Student: The target is a DUF2188 domain-containing protein from an unclassified Sphingomonas, with this sequence: MGQALYYVVSDDGRWKVRHSGADYPYLTRPMALSAAIDAAHSSGSRGHEAEVLVQDEGGAWHTEWAYGRDPYPPED

The binder is a nanobody, numbered sequentially along its chain, and starts as: QVQLQESGGGLVQPGGSLRLSCTASESLFGFLDTGWYRQISGKERELVARISNVRGVPDYSDSVKGRFTITRDNTKNTVYLQMNSLKRGDTAVYYCNAHDFEPDAIDDIWGQGTQVTVSS

In silico complex, binder last:
């Protein structure tokens, strides 16, 4: 049983999905978030404990989406 | 080995249009998303547009928004970039790229590129 964590990060206005120490660039936050959720859903479908993490305004990380907790595709 | 093949590049006048195609040797459903980068001579390769392979949601750089449209056809394993209102600053080699987030999978897959030249 493995964990699959997908972080939505912004460096200098550039949005990225971070997973397993690698960064994958995206043009906007909504696209990065959507990509992270799609990837986490794929990982969860394969048996991983999959989550998408985002930072709030104070810099604290929180789980924005988790396989088995939240619907896929995410509700509007 | 998965391959991406670009086509559709060429010479066009300012204000003209071209459509680029990127065909994958395997199903696009095996990738999270597919996109287009370009490399303007003397500059870094830059992301131009991406589309989610699962949801079909597109995303664009500010420099091309409103002029370029990315679409996909999963039955042909092909992603298209429709480029309208072309400017001289769009002259570049355009590369197709696919992302895969799975562990031990190929991180990035790149095509060989297709030249787009906008000249009067």
């Amino acid at each position: 049983m493995g964990q699959a964590l997908y972080y939505v990060v912004s460096d200098d206005g550039r949005w990225k999905v971070r997973h397993s120490g690698a960064d994958y660039p995206y043009l906007t936050r909504p696209m990065a978030l959507s990509a992270a959720i799609d990837a986490a859903h794929s990982s969860g479908s394969r048996g991983h404990e999959a989550e998408v993490l985002v930072q709030d305004e104070g810099g604290a990380w929180h789980t924005e989406w988790a396989y088995g907790r939240d619907p896929y595709p995410p509700e509007d | 080995q998965v391959q991406l093949q670009e086509s559709g590049g060429g010479l066009v006048q300012p204000g003209g249009s071209l459509r680029l195609s990127c065909t994958a040797s395997e199903s696009l459903f095996g990738f999270l998303d597919t996109g287009w980068y370009r490399q303007i001579s003397g500059k870094e390769r830059e992301l131009v547009a991406r589309i989610s392979n699962v949801r079909g949601v597109p995303d664009y750089s500010d420099s091309v928004k409103g002029r370029f449209t990315i679409t996909r056809d999963n039955t042909k394993n092909t992603v298209y970039l429709q480029m309208n209102s072309l400017k001289r600053g769009d002259t570049a080699v355009y590369y197709c790229n696919a992302h895969d987030f799975e562990p031990d999978a190929i991180d990035d897959i790149w095509g060989q590129g297709t030249q787009v030249t906008v000249s009067s």

Where does it sit?

Tutor: Across a target helix, from Met31 to Arg46, and the neighbouring strand and loop carrying Tyr24 to Thr28. The binder's CDR1 and CDR2 meet the helix and Tyr26, while CDR3 reaches Val17, Tyr24 and Arg46. Every structure and outcome here comes from computation, with no assay behind it.

Student: The first trial combines L32M, F101Y and D107Q. How would you categorise it?

Tutor: Strongly affinity-reducing, by prediction. Originally, binder Leu32 lies against target Asp38 and Ala39, Phe101 meets target Val17, Tyr24 and Ala39, and Asp107 has no steady partner. The variant cannot be placed reliably. Tyrosine's hydroxyl might suit that greasy patch poorly, but no replacement is isolated.

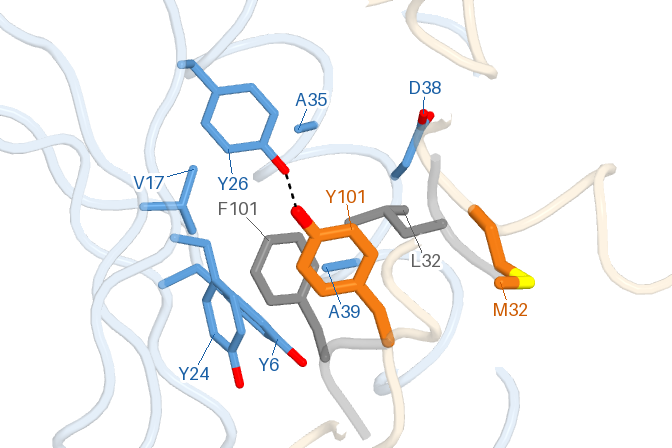
F101Y and L32M near target Tyr24, Tyr26, Asp38 and Ala39, with old side chains gray, new ones orange and target residues blue. In every panel, a dashed line is a polar contact in that particular model; the discussion ignores those that don't recur across predictions.

Student: What would you expect L32N with A105S to do to binding?

Tutor: Probably strengthen it, so both enter the running best. Binder Asn32 only grazes target Asp38 and Ala39, where leucine packed, and Ser105 in CDR3 now brushes target Tyr24. Binder Arg50, Arg55 and Asp59 gain hydrogen bonds to the target backbone, although His99 loses target Tyr26. The benefit may come from the binder settling differently.

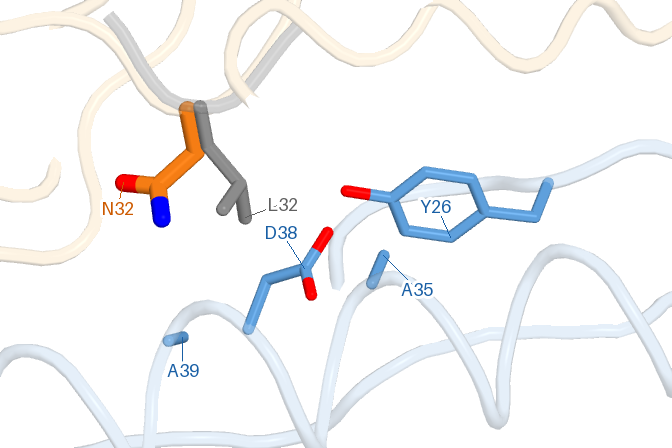
L32N beside target Tyr26, Ala35, Asp38 and Ala39.

Student: How do F29S, G30R and H99I change affinity?

Tutor: They are predicted to lower it. Neither CDR1 position holds a target contact before or after, and binder Ile99 rests on target Tyr24 as histidine did. Binder Arg50 and Arg55 lose their new backbone bonds, but CDR3 gains others to target His19, so the contacts give no clear explanation.

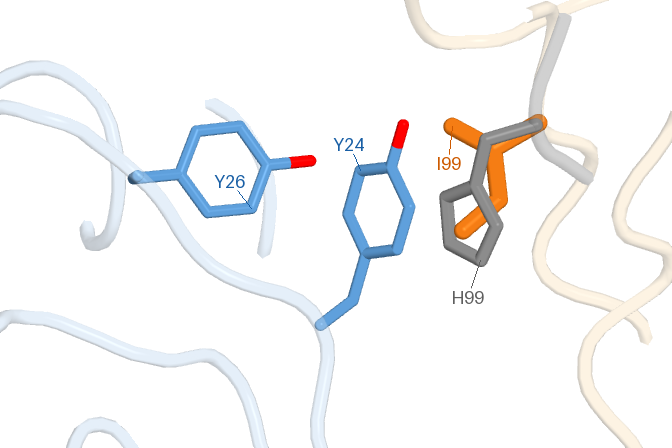
H99I beside target Tyr24 and Tyr26.

Student: Say what P58T with D107E does to the interaction.

Tutor: Nothing notable in the prediction, and the running best stays. These CDR2 and CDR3 positions lack steady target contacts in either form. Binder Arg50 and Asn97 gain hydrogen bonds to target Tyr24 without evident benefit.

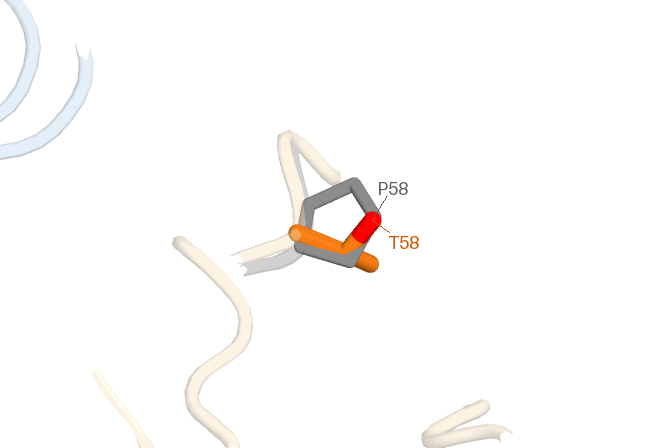
P58T, with no target residue close enough to draw.

Student: Categorise S52L together with I106G.

Tutor: Strongly affinity-enhancing, as modelled, and both are kept. In CDR2, Ser52 hardly reached target Met31 and Asp38, whereas leucine nestles against Met31, Ser34 and Ala35. Covering this largely nonpolar stretch of helix plausibly helps. Glycine at binder position 106 gives up a backbone bond to target Tyr24 but may let CDR3 relax, so the credit is shared. Binder Asn32 also gains a bond to the backbone of target Ala39.

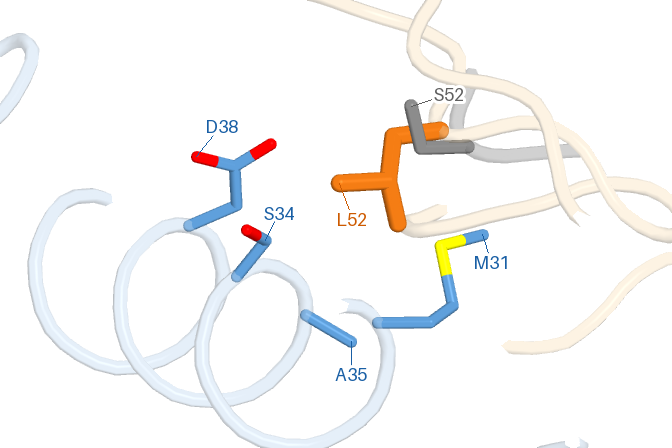
S52L beside target Met31, Ser34, Ala35 and Asp38.

Student: What do you expect from F101L and E102D in CDR3?

Tutor: Probably weaker binding. By now binder Phe101 touches target Tyr6, Val17, His19, Tyr24, Tyr26 and Ala39, and leucine retains only Tyr24 and Ala39. Binder Asp102 keeps glutamate's salt bridge to target Arg46. That suggests the missing ring is the greater cost.

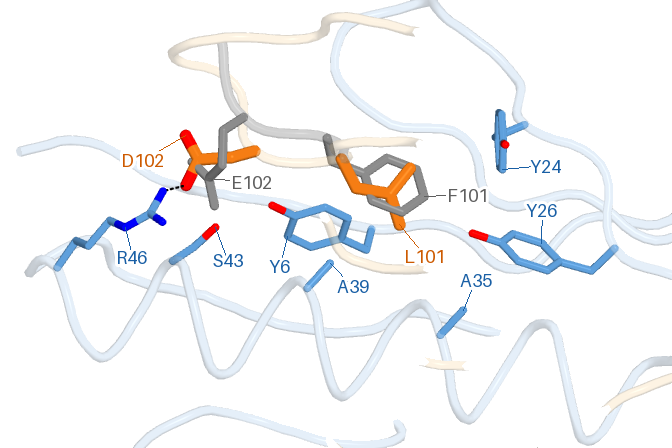
F101L and E102D among target Tyr6, Tyr24, Tyr26, Ala39 and Arg46.

Student: How does G30S with P58T affect affinity?

Tutor: It probably leaves it unchanged, and neither is adopted. Binder position 30 still has no steady partner, and Thr58 merely skims target Met31, adding little to the interface.

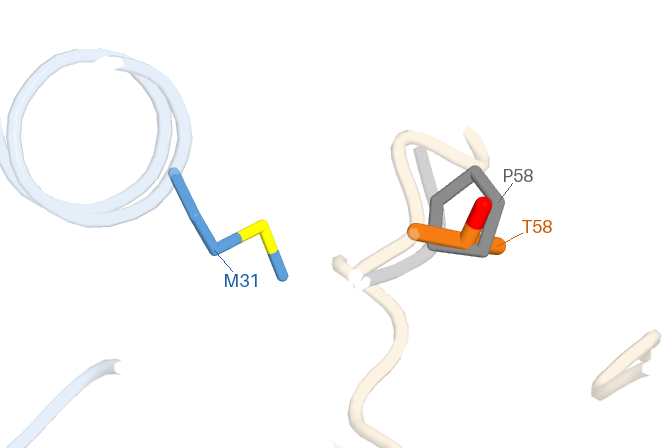
P58T near target Met31.

Student: Say what V57Y and H99I do to the interaction.

Tutor: It is predicted to hold about level, so the running best stands. In CDR2, Tyr57 lies against target Met31 and Ser34, where valine only brushed Met31. Binder Ile99 keeps target Tyr24. However, binder Arg50 loses its contacts with target Tyr24 and Met31, so gain and loss may cancel.

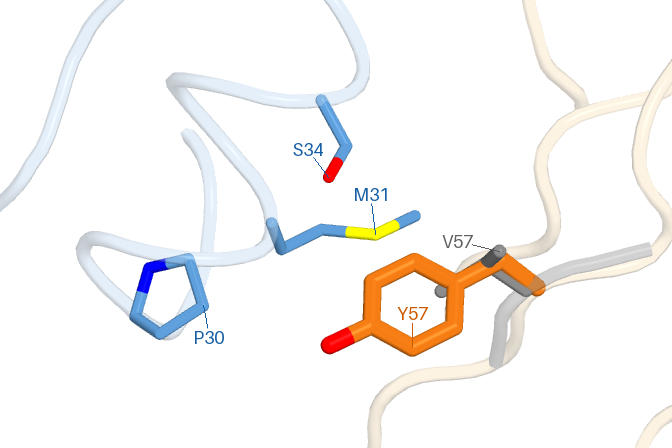
V57Y beside target Pro30, Met31 and Ser34.

Student: Which category fits N32F, R50W and I51F?

Tutor: Predicted to be sharply affinity-reducing. In the running best, binder Asn32 bonds to the backbone of target Ala35 and Ala39, Arg50 bonds to target Tyr24 and rests on Tyr26 and Met31, and Ile51 grazes Met31. No dependable pose emerges for the variant. The bulky rings may crowd the interface while removing polar contacts.

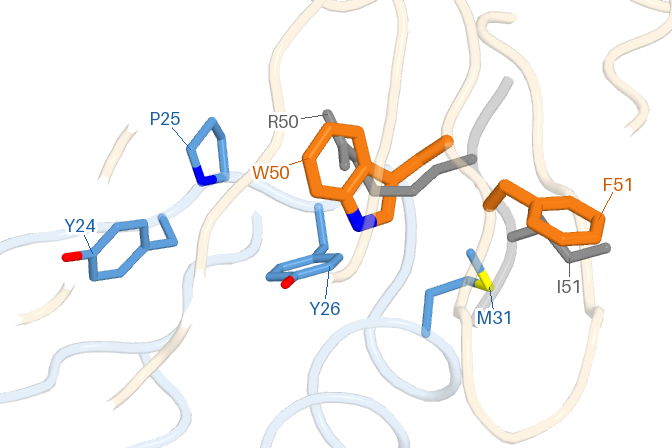
R50W and I51F near target Tyr24, Pro25, Tyr26 and Met31.

Student: What should I expect of I51D with E102Q?

Tutor: Probably weaker binding. Binder Gln102 still hydrogen-bonds to target Arg46, but a neutral amide cannot form a salt bridge. Binder Asp51 grazes target Met31 as isoleucine did, though a charge at this usually inward-facing position could unsettle CDR2. Either might be responsible.

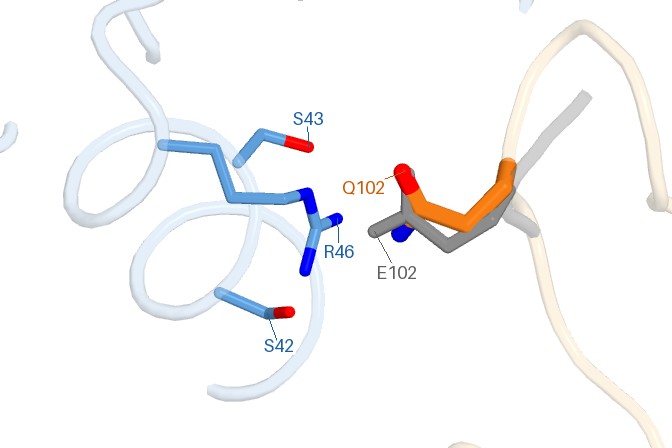
E102Q beside target Ser42, Ser43 and Arg46.

Student: How do L52I, D59E and E102Q alter affinity?

Tutor: They probably lower it a great deal. Binder Ile52 keeps leucine's helix contacts and adds target Asp38. The longer Glu59 in CDR2 loses aspartate's bonds to the side chain and backbone of target Thr28, bonding to the Leu27 backbone instead. Binder Gln102 again forfeits the salt bridge to target Arg46. These polar losses are likely contributors, though isoleucine isn't cleared.

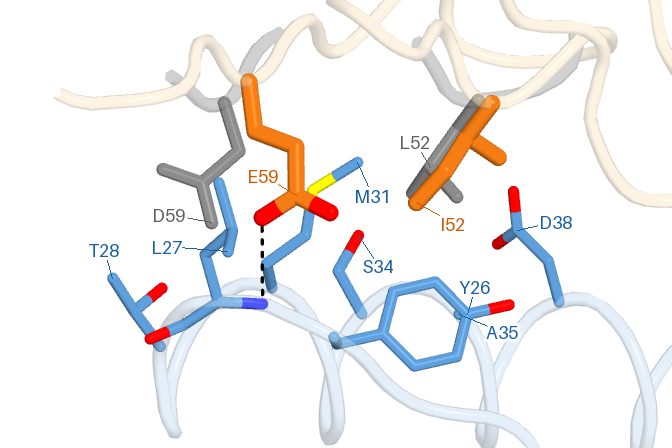
L52I and D59E near target Leu27, Thr28, Met31, Ser34, Ala35 and Asp38.

Student: Say what G30S, H99I and D108E do to the interaction.

Tutor: They are predicted to tighten it, and all three join the running best. Binder Ile99 now spans target Tyr24 and Tyr26, where histidine met only Tyr24. Binder Glu108 loses aspartate's bond to Tyr24, and Ser30 has no steady contact. The backbone of binder Glu102 and Pro103 gains bonds to target His19, so CDR3 may be better seated. G30S and H99I each appeared in neutral trials, so the gain may depend on D108E or on the combination.

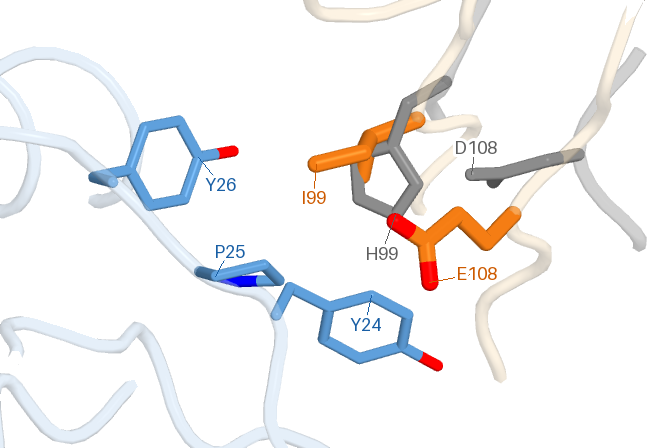
H99I and D108E beside target Tyr24, Pro25 and Tyr26.

Student: Categorise D33S with V54A.

Tutor: Affinity-reducing, according to the prediction. In CDR1, Asp33 packs against and hydrogen-bonds to target Tyr26, which the shorter serine scarcely reaches. Binder Asn32 bonds to Tyr26 instead and lets go of target Ala39. Position 54 in CDR2 makes only glancing contact either way, so D33S seems the likelier cause.

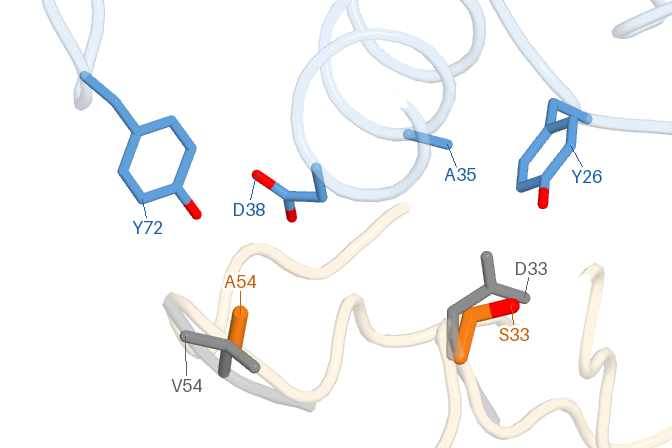
D33S and V54A near target Tyr26, Ala35, Asp38 and Tyr72.

Student: What would you expect N32K, L52D and G106K to do?

Tutor: Probably weaken binding greatly, with no trustworthy pose remaining. Beforehand, binder Asn32 bonds to the target helix backbone, Leu52 covers target Met31 and Ala35, and Gly106 has regained the backbone bond to target Tyr24. Charges may be costly to bury here, and aspartate would sit near target Asp38, but their effects cannot be separated.

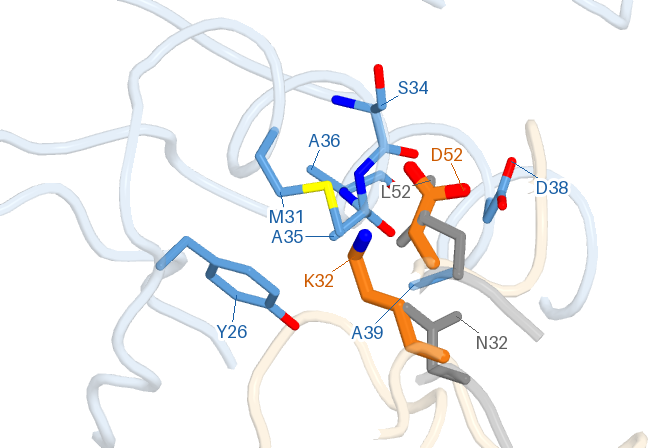
N32K and L52D, laid onto the earlier design's pose, near target Met31, Ala35, Asp38 and Ala39.

Student: How do I51V, F101W and E102W change affinity?

Tutor: They probably lower it. Binder Trp101 keeps phenylalanine's contacts and adds target Tyr26, while Val51 still only skims target Met31. Binder Trp102 leans on target Arg46 but loses the salt bridge and a backbone bond to target Tyr6. Extra bulk apparently fails to make up for those losses.

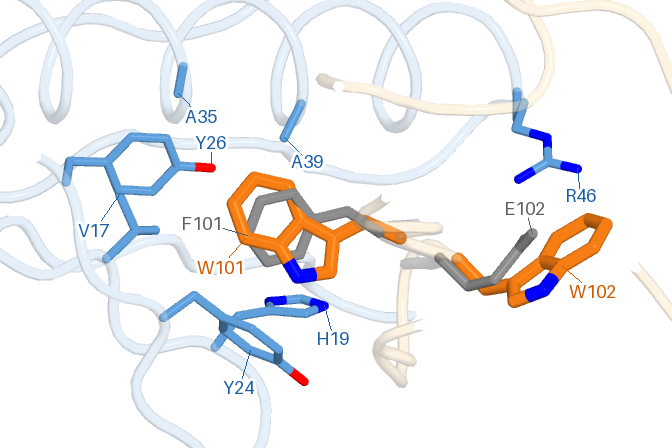
F101W and E102W among target Val17, His19, Tyr24, Tyr26, Ala39 and Arg46.

Student: Say what R50Y, L52K and D104L do to the interaction.

Tutor: They are predicted to loosen it severely. Binder Arg50 rests on target Tyr26 and Met31, Leu52 covers the helix, and the Asp104 backbone bonds to target Ser20. The variant has no reliable placement, so its contacts are unknown. A charge at binder position 52 is again a suspect, alongside the loss of Arg50.

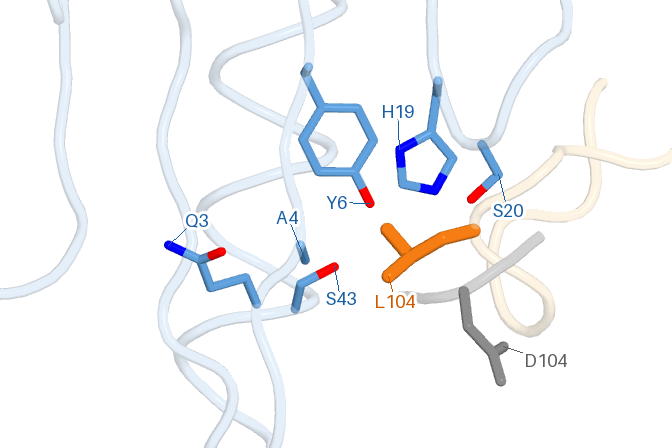
D104L, laid onto the earlier design's pose, near target Tyr6, His19, Ser20 and Ser43.

Student: How would you categorise P58T with E102D?

Tutor: Affinity-neutral in the prediction, and neither is kept. Binder Thr58 just brushes target Met31. Binder Asp102 preserves the salt bridge to target Arg46 and the backbone bonds to Tyr6 and His19. Charge seems to matter more than length here, which also points to F101L as the earlier liability.

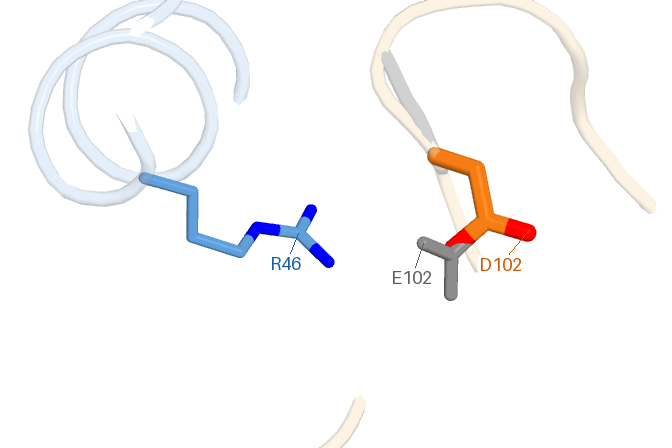
E102D beside target Arg46.

Student: Which design is best overall?

Tutor: The one carrying G30S, L32N, S52L, H99I, A105S, I106G and D108E. It has a confidently modelled interface and is predicted to bind far better than the start: QVQLQESGGGLVQPGGSLRLSCTASESLFSFNDTGWYRQISGKERELVARILNVRGVPDYSDSVKGRFTITRDNTKNTVYLQMNSLKRGDTAVYYCNAIDFEPDSGDEIWGQGTQVTVSS

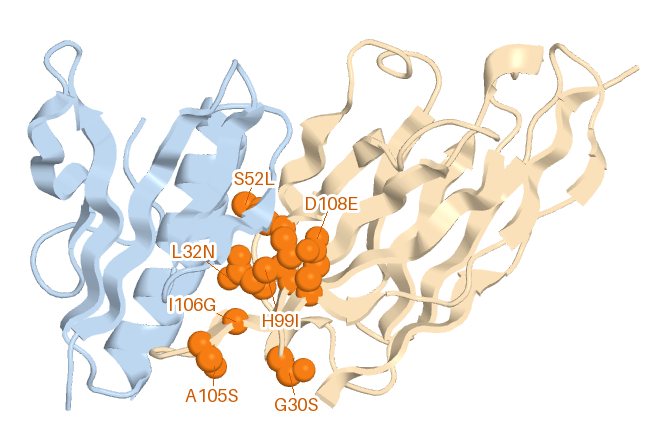
The final complex, with the target pale blue, the binder pale orange and side chains that differ from the start as orange spheres.

Student: What does this target want from a binder?

Tutor: The predictions favor nonpolar cover with well-placed polar partners, though grouped replacements make each assignment an inference. On the binder, they favor leucine at 52 against target Met31 and Ala35, phenylalanine at 101 among target Tyr6, Val17, His19 and Tyr24, and an acid at 102 facing target Arg46. Isoleucine at 99 fits against target Tyr24 and Tyr26, though histidine also serves.

Binder Asn32 reaches the helix backbone, Asp33 and Arg50 hold target Tyr26, Arg55 pairs with target Asp38, and Asp59 bonds to target Thr28. The CDR3 backbone runs along target His19, Ser20 and Tyr24.

The predictions argue against charge at binder position 52, large side chains at 32, aromatics at 50, shrinking 33 or 101, lengthening 59, and removing the negative charge at 102.